Researcher: How does a nanobody grip a surface that mixes acidic side chains, exposed backbone and small hydrophobic patches? That is the problem posed by this site on a DUF4258 domain-containing protein from Geminocystaceae.

Target sequence: MSGYFWTKHALSRINERSEIKELWVIDCIENPDKTKLEVDEAGDKIHYYKRIVDFDNRVLEVIVSANSTPPRIISLFFNRNLRNKL

Starting nanobody: QVQLQESGGGLVQAGGSLRLSCAASGSISDRNLWTWYRQAPGKQREWVATMAGGGNLHYASSVEGRFTLSRDNAKNTVYLQMNSLKPEDTAVYYCNLWQRGQQYWGQGTQVTVSS

In silico complex, binder last:
């Protein structure tokens, strides 16, 4: 599949959400509209945001652990709060 | 199909500066993610800094304000400018590139900061 590493949680989320295409996740990480660093004692995380034009302009949020080697996709979802604000 | 080569490491006294380079060969996308990691003796590899698309830069708290990412698109090279170096910065520094659904690693460059 892709060369990205996924946690079991992230794989479960993409399987539960059949509407999320893996190419959208890759595009979100590689060409985001916005990013945000979350500083955390358990490990820093980078949040990637991308408006998905082909899916009603919904905002996909992908969370990647920064401190794992290699970094891993740990969560993903559509962020309803950002749909009109991104 | 992509190869990464780090350079610029060496021995420097505390308070000094070094600039690391990560040069990429092969087909390089304009949509990518560059990350620096480091690994000190006896420790796990840790994140240092990330250059995401759109000029988004993020740094680990231990290096923020001292390290700066930059890029030379003509040379397909990213740089890590390291200022105010501390002995705690001693490590092998690794470059990682994510593009087109794949990731690539360099072999690392040693940075040694003496007190």
């Amino acid at each position: 599949m892709s060369g990205y590493f996924w946690t079991k949680h992230a794989l479960s989320r993409i399987n539960e959400r059949s509407e999320i295409k893996e190419l959208w996740v890759i595009d979100c990480i590689e060409n985001p509209d916005k990013t945000k660093l979350e500083v955390d004692e358990a490990g820093d995380k980078i949040h990637y945001y991308k408006r998905i034009v082909d899916f009603d302009n919904r905002v996909l949020e992908v969370i990647v652990s920064a401190n794992s080697t290699p970094p891993r996709i740990i969560s993903l979802f559509f962020n309803r709060n950002l749909r009109n604000k991104l | 199909q992509v190869q990464l080569q780090e350079s610029g490491g060496g021995l420097v006294q505390a308070g000094g500066s070094l600039r690391l380079s990560c040069a990429a060969s092969g087909s390089i996308s304009d949509r990518n993610l560059w990350t620096w990691y480091r690994q000190a003796p006896g420790k796990q590899r840790e994140w240092v800094a990330t250059m995401a698309g759109g000029g988004n830069l993020h740094y680990a708290s231990s290096v923020e304000g001292r390290f700066t990412l930059s890029r030379d698109n003509a040379k397909n090279t990213v740089y890590l400018q390291m200022n105010s170096l501390k002995p705690e910065d001693t490590a092998v520094y690794y470059c990682n590139l994510w593009q087109r659904g794949q990731q690539y690693w360099g072999q690392g460059t040693q940075v040694t900061v003496s007190s």

Modeller: All structures here are computed, so every effect on binding is a prediction. Numbering runs sequentially along each chain, without an antibody scheme.

Researcher: The first trial changes the nanobody's CDR3: Trp98 to Ile and Gln102 to Met. What happens?

Modeller: Predicted affinity decreases sharply. Trp98 rests on the target's Tyr4 and Pro71, while Gln102 only grazes its Gly3 and Tyr4. The variant has no reliable placement, so its contacts are unknown and neither replacement can be singled out.

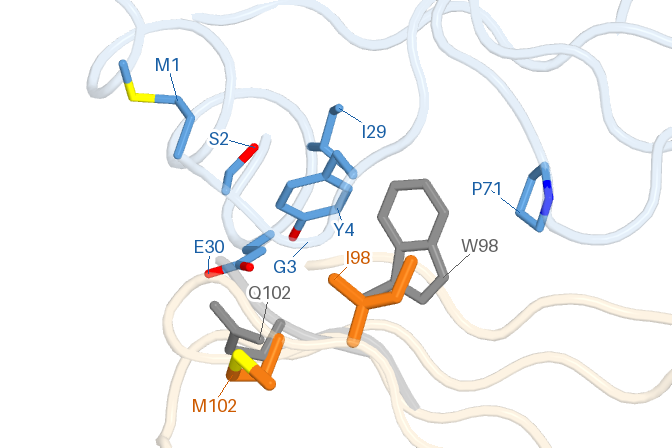
Trp98 to Ile and Gln102 to Met overlaid on the earlier pose near target Tyr4 and Pro71, with old side chains gray, new ones orange and target residues blue. Dashes in these pictures mark polar contacts in a single prediction; some don't hold up in repeat predictions, and the text doesn't count them.

Researcher: What about Gln103 to Tyr, in the same loop?

Modeller: There is a large decrease in predicted affinity. Gln103 lies against target Pro70, and with tyrosine no convincing complex emerges. A rigid ring may be too bulky here.

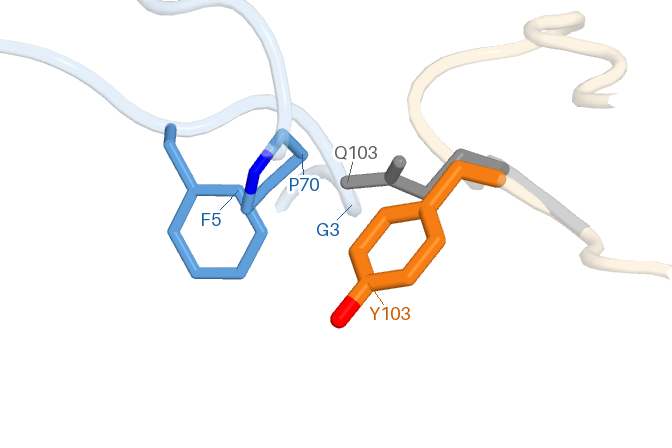
Gln103 to Tyr overlaid on the earlier pose, beside target Pro70.

Researcher: And Leu33 to Pro in CDR1, with His58 to Trp in CDR2?

Modeller: Predicted affinity decreases steeply, and the docking becomes uncertain. Leu33 touches target Tyr48. His58 hydrogen-bonds to target Thr35 and nestles against Lys36, Leu37 and Ile46. Proline could distort the backbone, or tryptophan could overfill the histidine's niche.

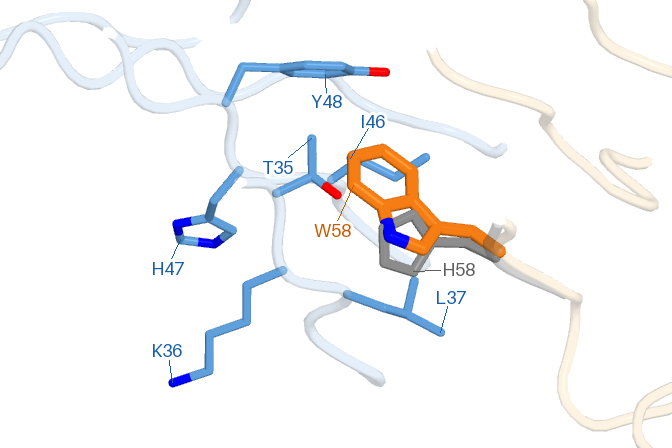
His58 to Trp overlaid on the earlier pose, near target Thr35, Leu37 and Ile46.

Researcher: How does Arg31 to Tyr fare with Gly101 to Arg?

Modeller: The pair greatly decreases predicted affinity, leaving no trustworthy pose. Tyrosine cannot reproduce Arg31's salt bridge to target Asp27. Gly101 hydrogen-bonds through its backbone to target Gly3 and Glu30, a close approach that a long side chain might obstruct.

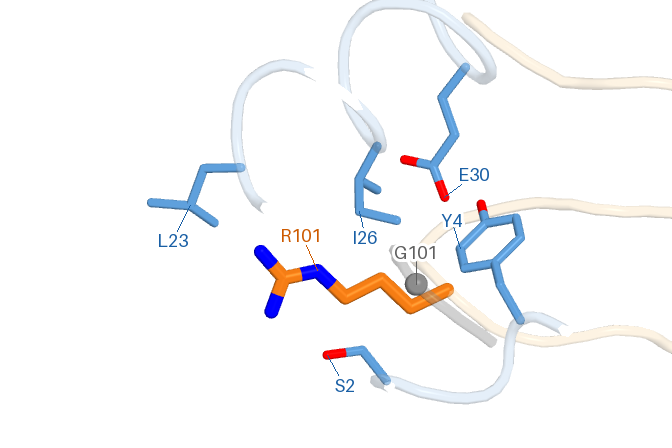
Gly101 to Arg near target Tyr4, Ile26 and Glu30.

Researcher: Suppose we take Arg100 to Ala and Gly101 to Phe.

Modeller: Predicted affinity decreases heavily, with the complex unresolved. Arg100 bonds to target Glu30 through its backbone, which alanine could also do in principle. That casts suspicion on bulk at 101, though neither replacement is isolated.

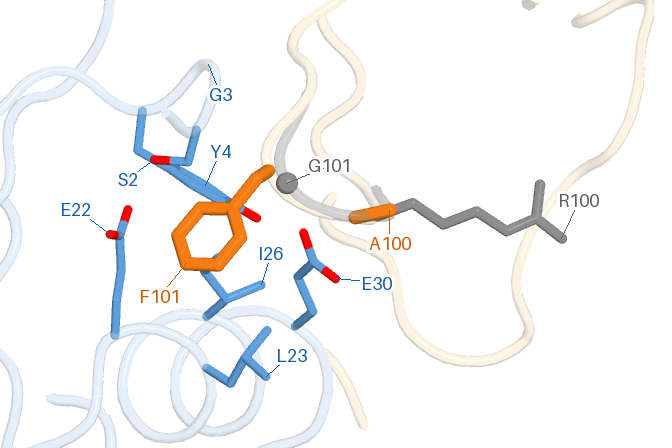
Arg100 to Ala and Gly101 to Phe overlaid on the earlier pose, near target Gly3, Tyr4 and Glu30.

Researcher: What of Arg31 to Gln, Gln99 to Glu and Arg100 to Lys together?

Modeller: They bring a large decrease in predicted affinity and no dependable pose. The charge that pairs with target Asp27 disappears, and Gln99, which skims target Glu30, becomes acidic. A more negative nanobody plausibly suits this acidic patch poorly.

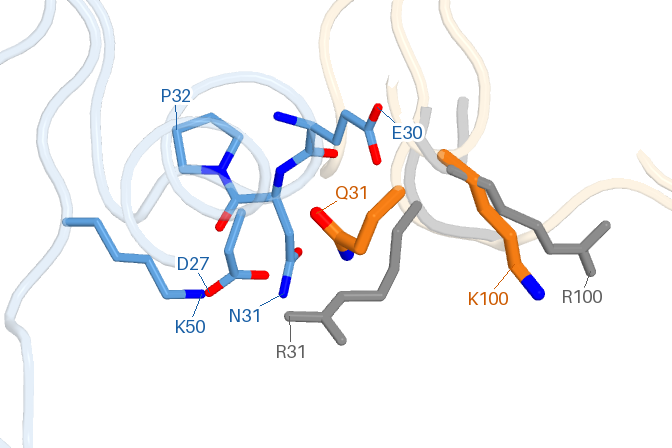
Arg31 to Gln and Arg100 to Lys overlaid on the earlier pose, near target Asp27 and Glu30.

Researcher: Next are Arg31 to Lys, Asn56 to Phe in CDR2, and Gln103 to Ala.

Modeller: Predicted affinity increases, and this becomes the current lead. Asn56 contacts only target Thr35, with a hydrogen bond, whereas Phe56 spreads across the target's Pro32, Asp33, Lys34 and Thr35. Lys31 lies against target Glu30 and Asn31 without the old salt bridge, and Ala103 lets go of target Pro70. The ring's wider coverage may outweigh those losses, but the credit belongs to the trio.

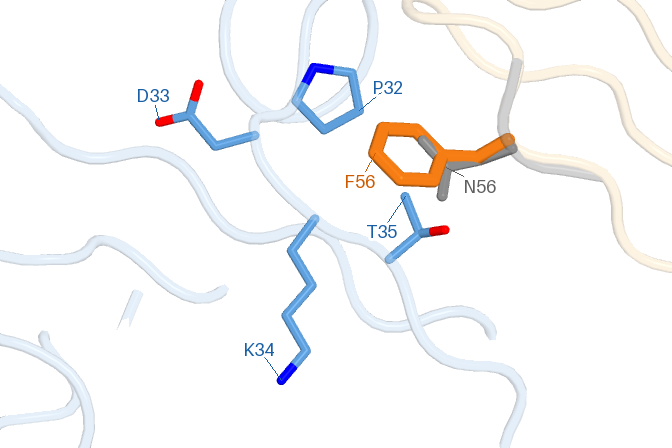
Asn56 to Phe beside target Pro32, Asp33, Lys34 and Thr35.

Researcher: On that lead, what does Gly54 to Ala do in CDR2?

Modeller: It increases predicted affinity and is carried forward. Neither residue keeps steady contact with the target, but the nanobody's Ala52 now meets target Pro32. Alanine is less flexible than glycine, so it may settle the loop.

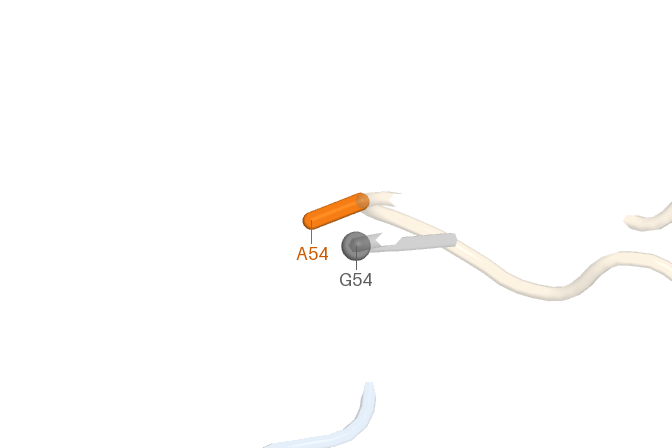
Gly54 to Ala, with no target residue close enough to show.

Researcher: And Trp98 to Ile by itself?

Modeller: Predicted affinity decreases sharply. In the current lead, Trp98 covers the target's Gly3, Tyr4, Pro70 and Pro71, and the variant finds no secure placement. With its surroundings unchanged, the smaller side chain may not make up for that broad ring.

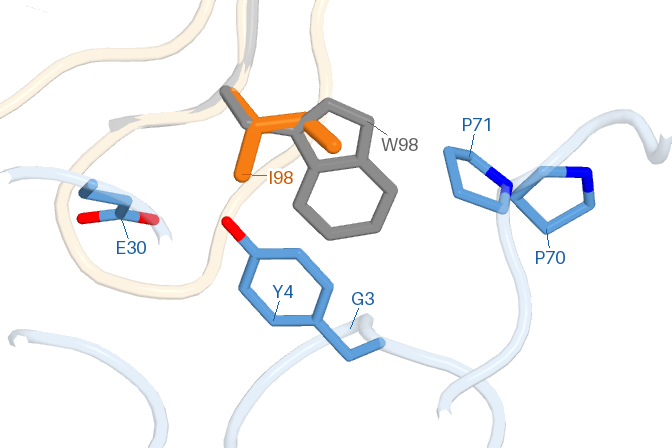
Trp98 to Ile overlaid on the earlier pose, near target Tyr4, Pro70 and Pro71.

Researcher: What if Trp98 to Ile comes with Gln102 to Met on this lead?

Modeller: The decrease in predicted affinity is again large, and the pose doubtful. Gln102 now hydrogen-bonds to the backbone of target Met1, a role methionine's side chain is poorly suited to. It offers Ile98 no rescue.

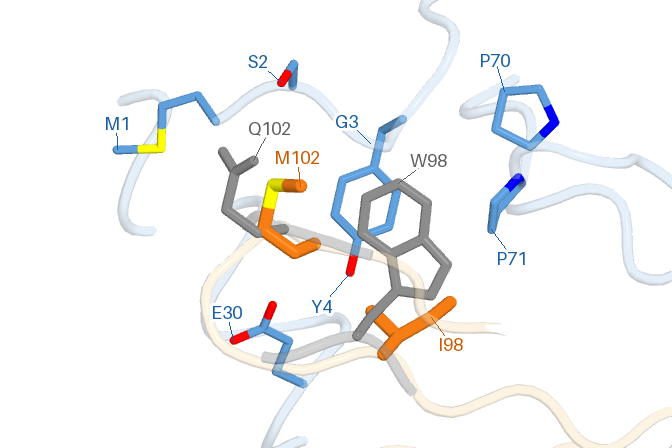
Trp98 to Ile and Gln102 to Met near target Met1, Tyr4 and Pro71.

Researcher: In CDR1, how about Ser29 to Phe and Asp30 to Ser?

Modeller: Predicted affinity is essentially unchanged, so the current lead stays. Neither position engages the target consistently, before or after, which probably explains the tolerance.

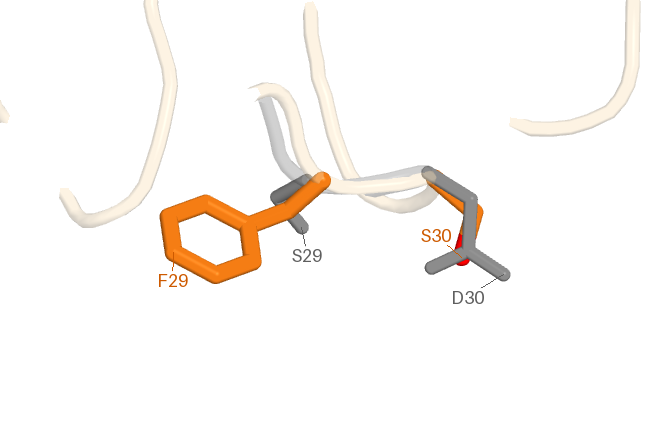
Ser29 to Phe and Asp30 to Ser, with no target residue within drawing range.

Researcher: What follows from His58 to Arg?

Modeller: A steep decrease in predicted affinity, with no credible complex. The compact histidine ring both bonds to target Thr35 and fits against Leu37 and Ile46. A long, charged arginine seems unable to do both jobs.

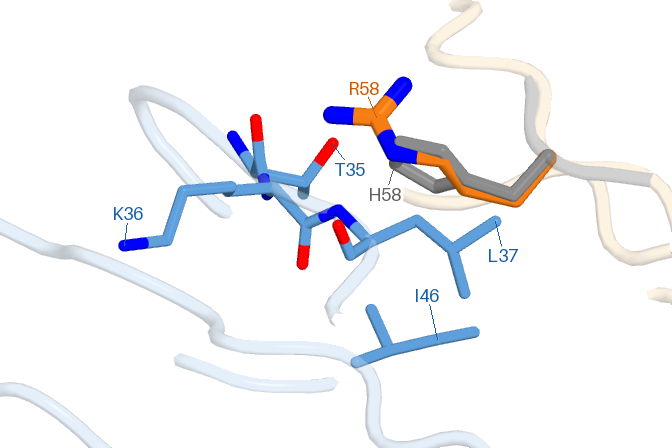
His58 to Arg overlaid on the earlier pose, near target Thr35, Lys36, Leu37 and Ile46.

Researcher: And Asp30 to Ser alone?

Modeller: Predicted affinity holds about level, and the replacement is not kept. Position 30 still has no lasting target contact. The neighbouring Lys31 shows contact with target Glu30, to no evident benefit.

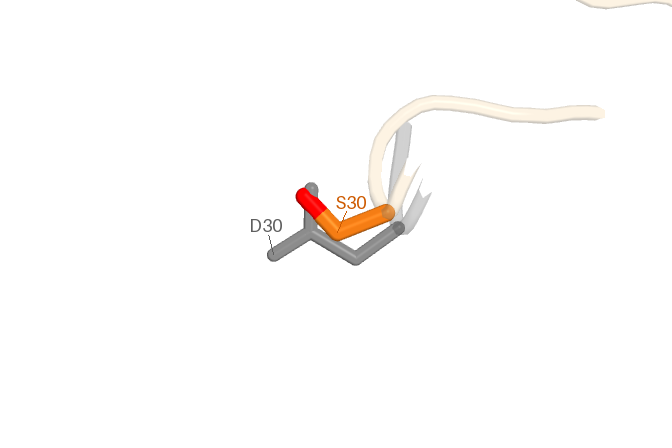
Asp30 to Ser, with no target residue near enough to draw.

Researcher: What comes of Ala52 to Gly with Gln99 to Asn?

Modeller: Shortening both greatly decreases predicted affinity, and the placement becomes unreliable. Glycine lacks the methyl group that Ala52 offers target Pro32 and may loosen CDR2. Gln99 only brushes target Glu30, but could matter to the shape of CDR3.

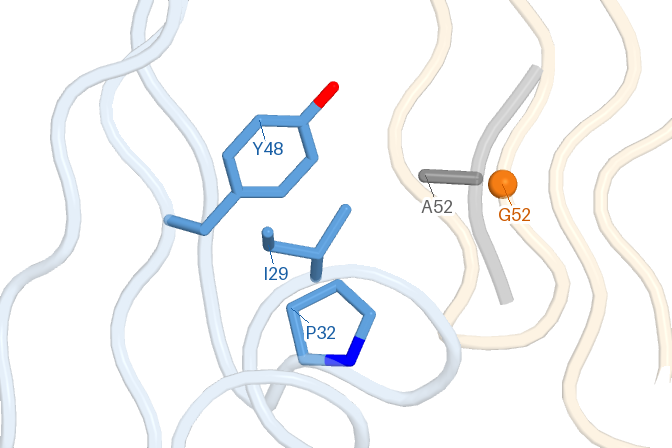
Ala52 to Gly overlaid on the earlier pose, near target Ile29, Pro32 and Tyr48.

Researcher: How do Phe56 to Tyr and His58 to Tyr compare with the lead?

Modeller: Predicted affinity decreases by a wide margin, without a well-defined pose. Both positions lie along the target's stretch from Pro32 to Leu37. Tyrosine adds a hydroxyl at 56 and a larger ring at 58. The other losses involving His58 make it the likelier cause, though this trial cannot separate them.

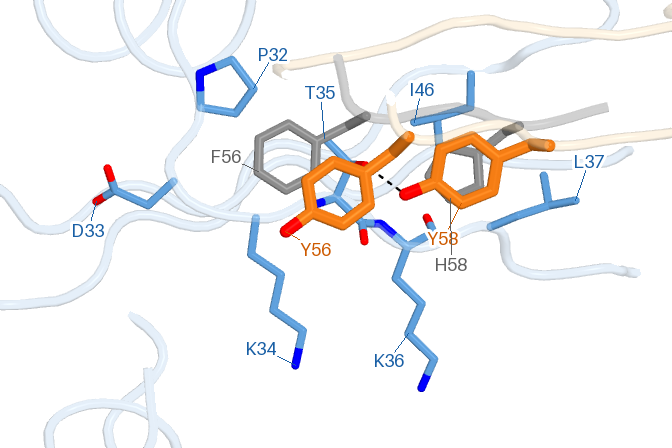
Phe56 to Tyr and His58 to Tyr along target Pro32 through Leu37, with Ile46.

Researcher: And Thr50 to Ser in CDR2, together with Trp98 to Ile?

Modeller: Predicted affinity increases, making this the current lead. Ser50 eases away from target Ile46, and Ile98 keeps the target's Gly3, Tyr4 and Pro71 but gives up Pro70. Two hydrogen bonds appear, from the backbone of the nanobody's Trp47 to target Asn67, and between the backbones of Ala103 and target Met1. The nanobody's Leu33 and Tyr37 lose contact with target Tyr48 and Thr69, respectively.

Ile98 alone fares far worse on the same lead, so Ser50 changes its effect, perhaps by letting the nanobody reseat. Ser50 is never tested alone.

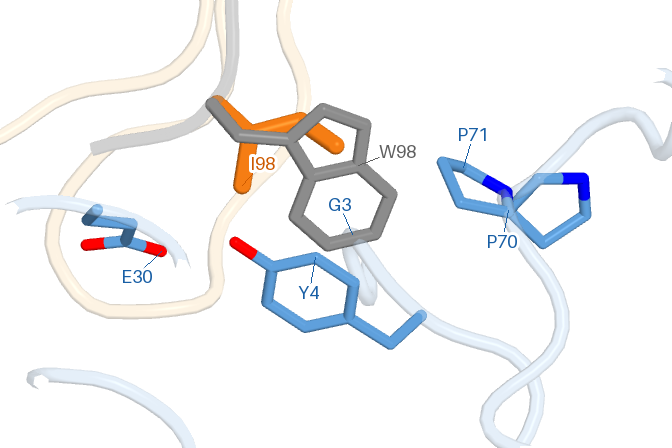
Trp98 to Ile near target Gly3, Tyr4, Pro70 and Pro71.

Researcher: Which design is best overall?

Modeller: That one, carrying Lys31, Ser50, Ala54, Phe56, Ile98 and Ala103. Its predicted affinity is far above the starting design's, and its modelled interface is confident.

Final sequence: QVQLQESGGGLVQAGGSLRLSCAASGSISDKNLWTWYRQAPGKQREWVASMAGAGFLHYASSVEGRFTLSRDNAKNTVYLQMNSLKPEDTAVYYCNLIQRGQAYWGQGTQVTVSS

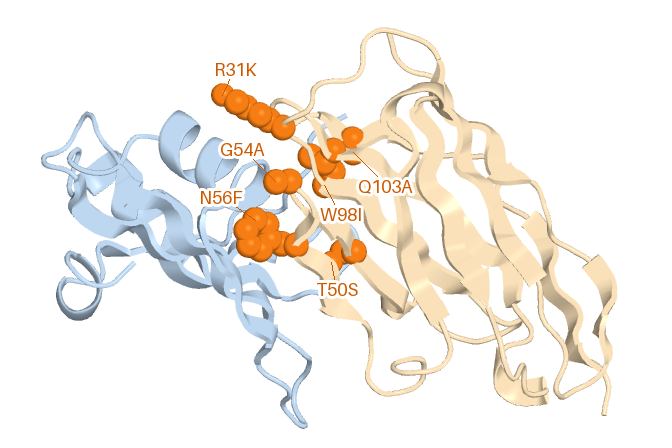
The final complex, with the target pale blue, the nanobody pale orange and the changed side chains as orange spheres.

Researcher: So what does this target want from a binder?

Modeller: The predictions favor a closely fitted CDR2: Ala52 against target Pro32, Phe56 across Pro32 to Thr35, and histidine at 58 bonding to Thr35, with Ala54 as indirect support. In the framework, Trp47 covers target Leu37 and Ala66, while Arg45 and Trp105 meet Thr69.

They also favor backbone hydrogen bonds, from the nanobody's Asn32, Gly53, Arg100 and Gly101 to target Glu30, and from Gly101 and Ala103 to the target's N-terminus. Position 98 suits a hydrophobic side chain against target Tyr4 and Pro71, with isoleucine favored only alongside Ser50.

They argue against arginine at 58 and tyrosine at 103. Less certainly, since those replacements come in combinations, they disfavor larger rings at 58, bulk at 101, glycine at 52 and a more negative surface facing the target's Asp27 and Glu30.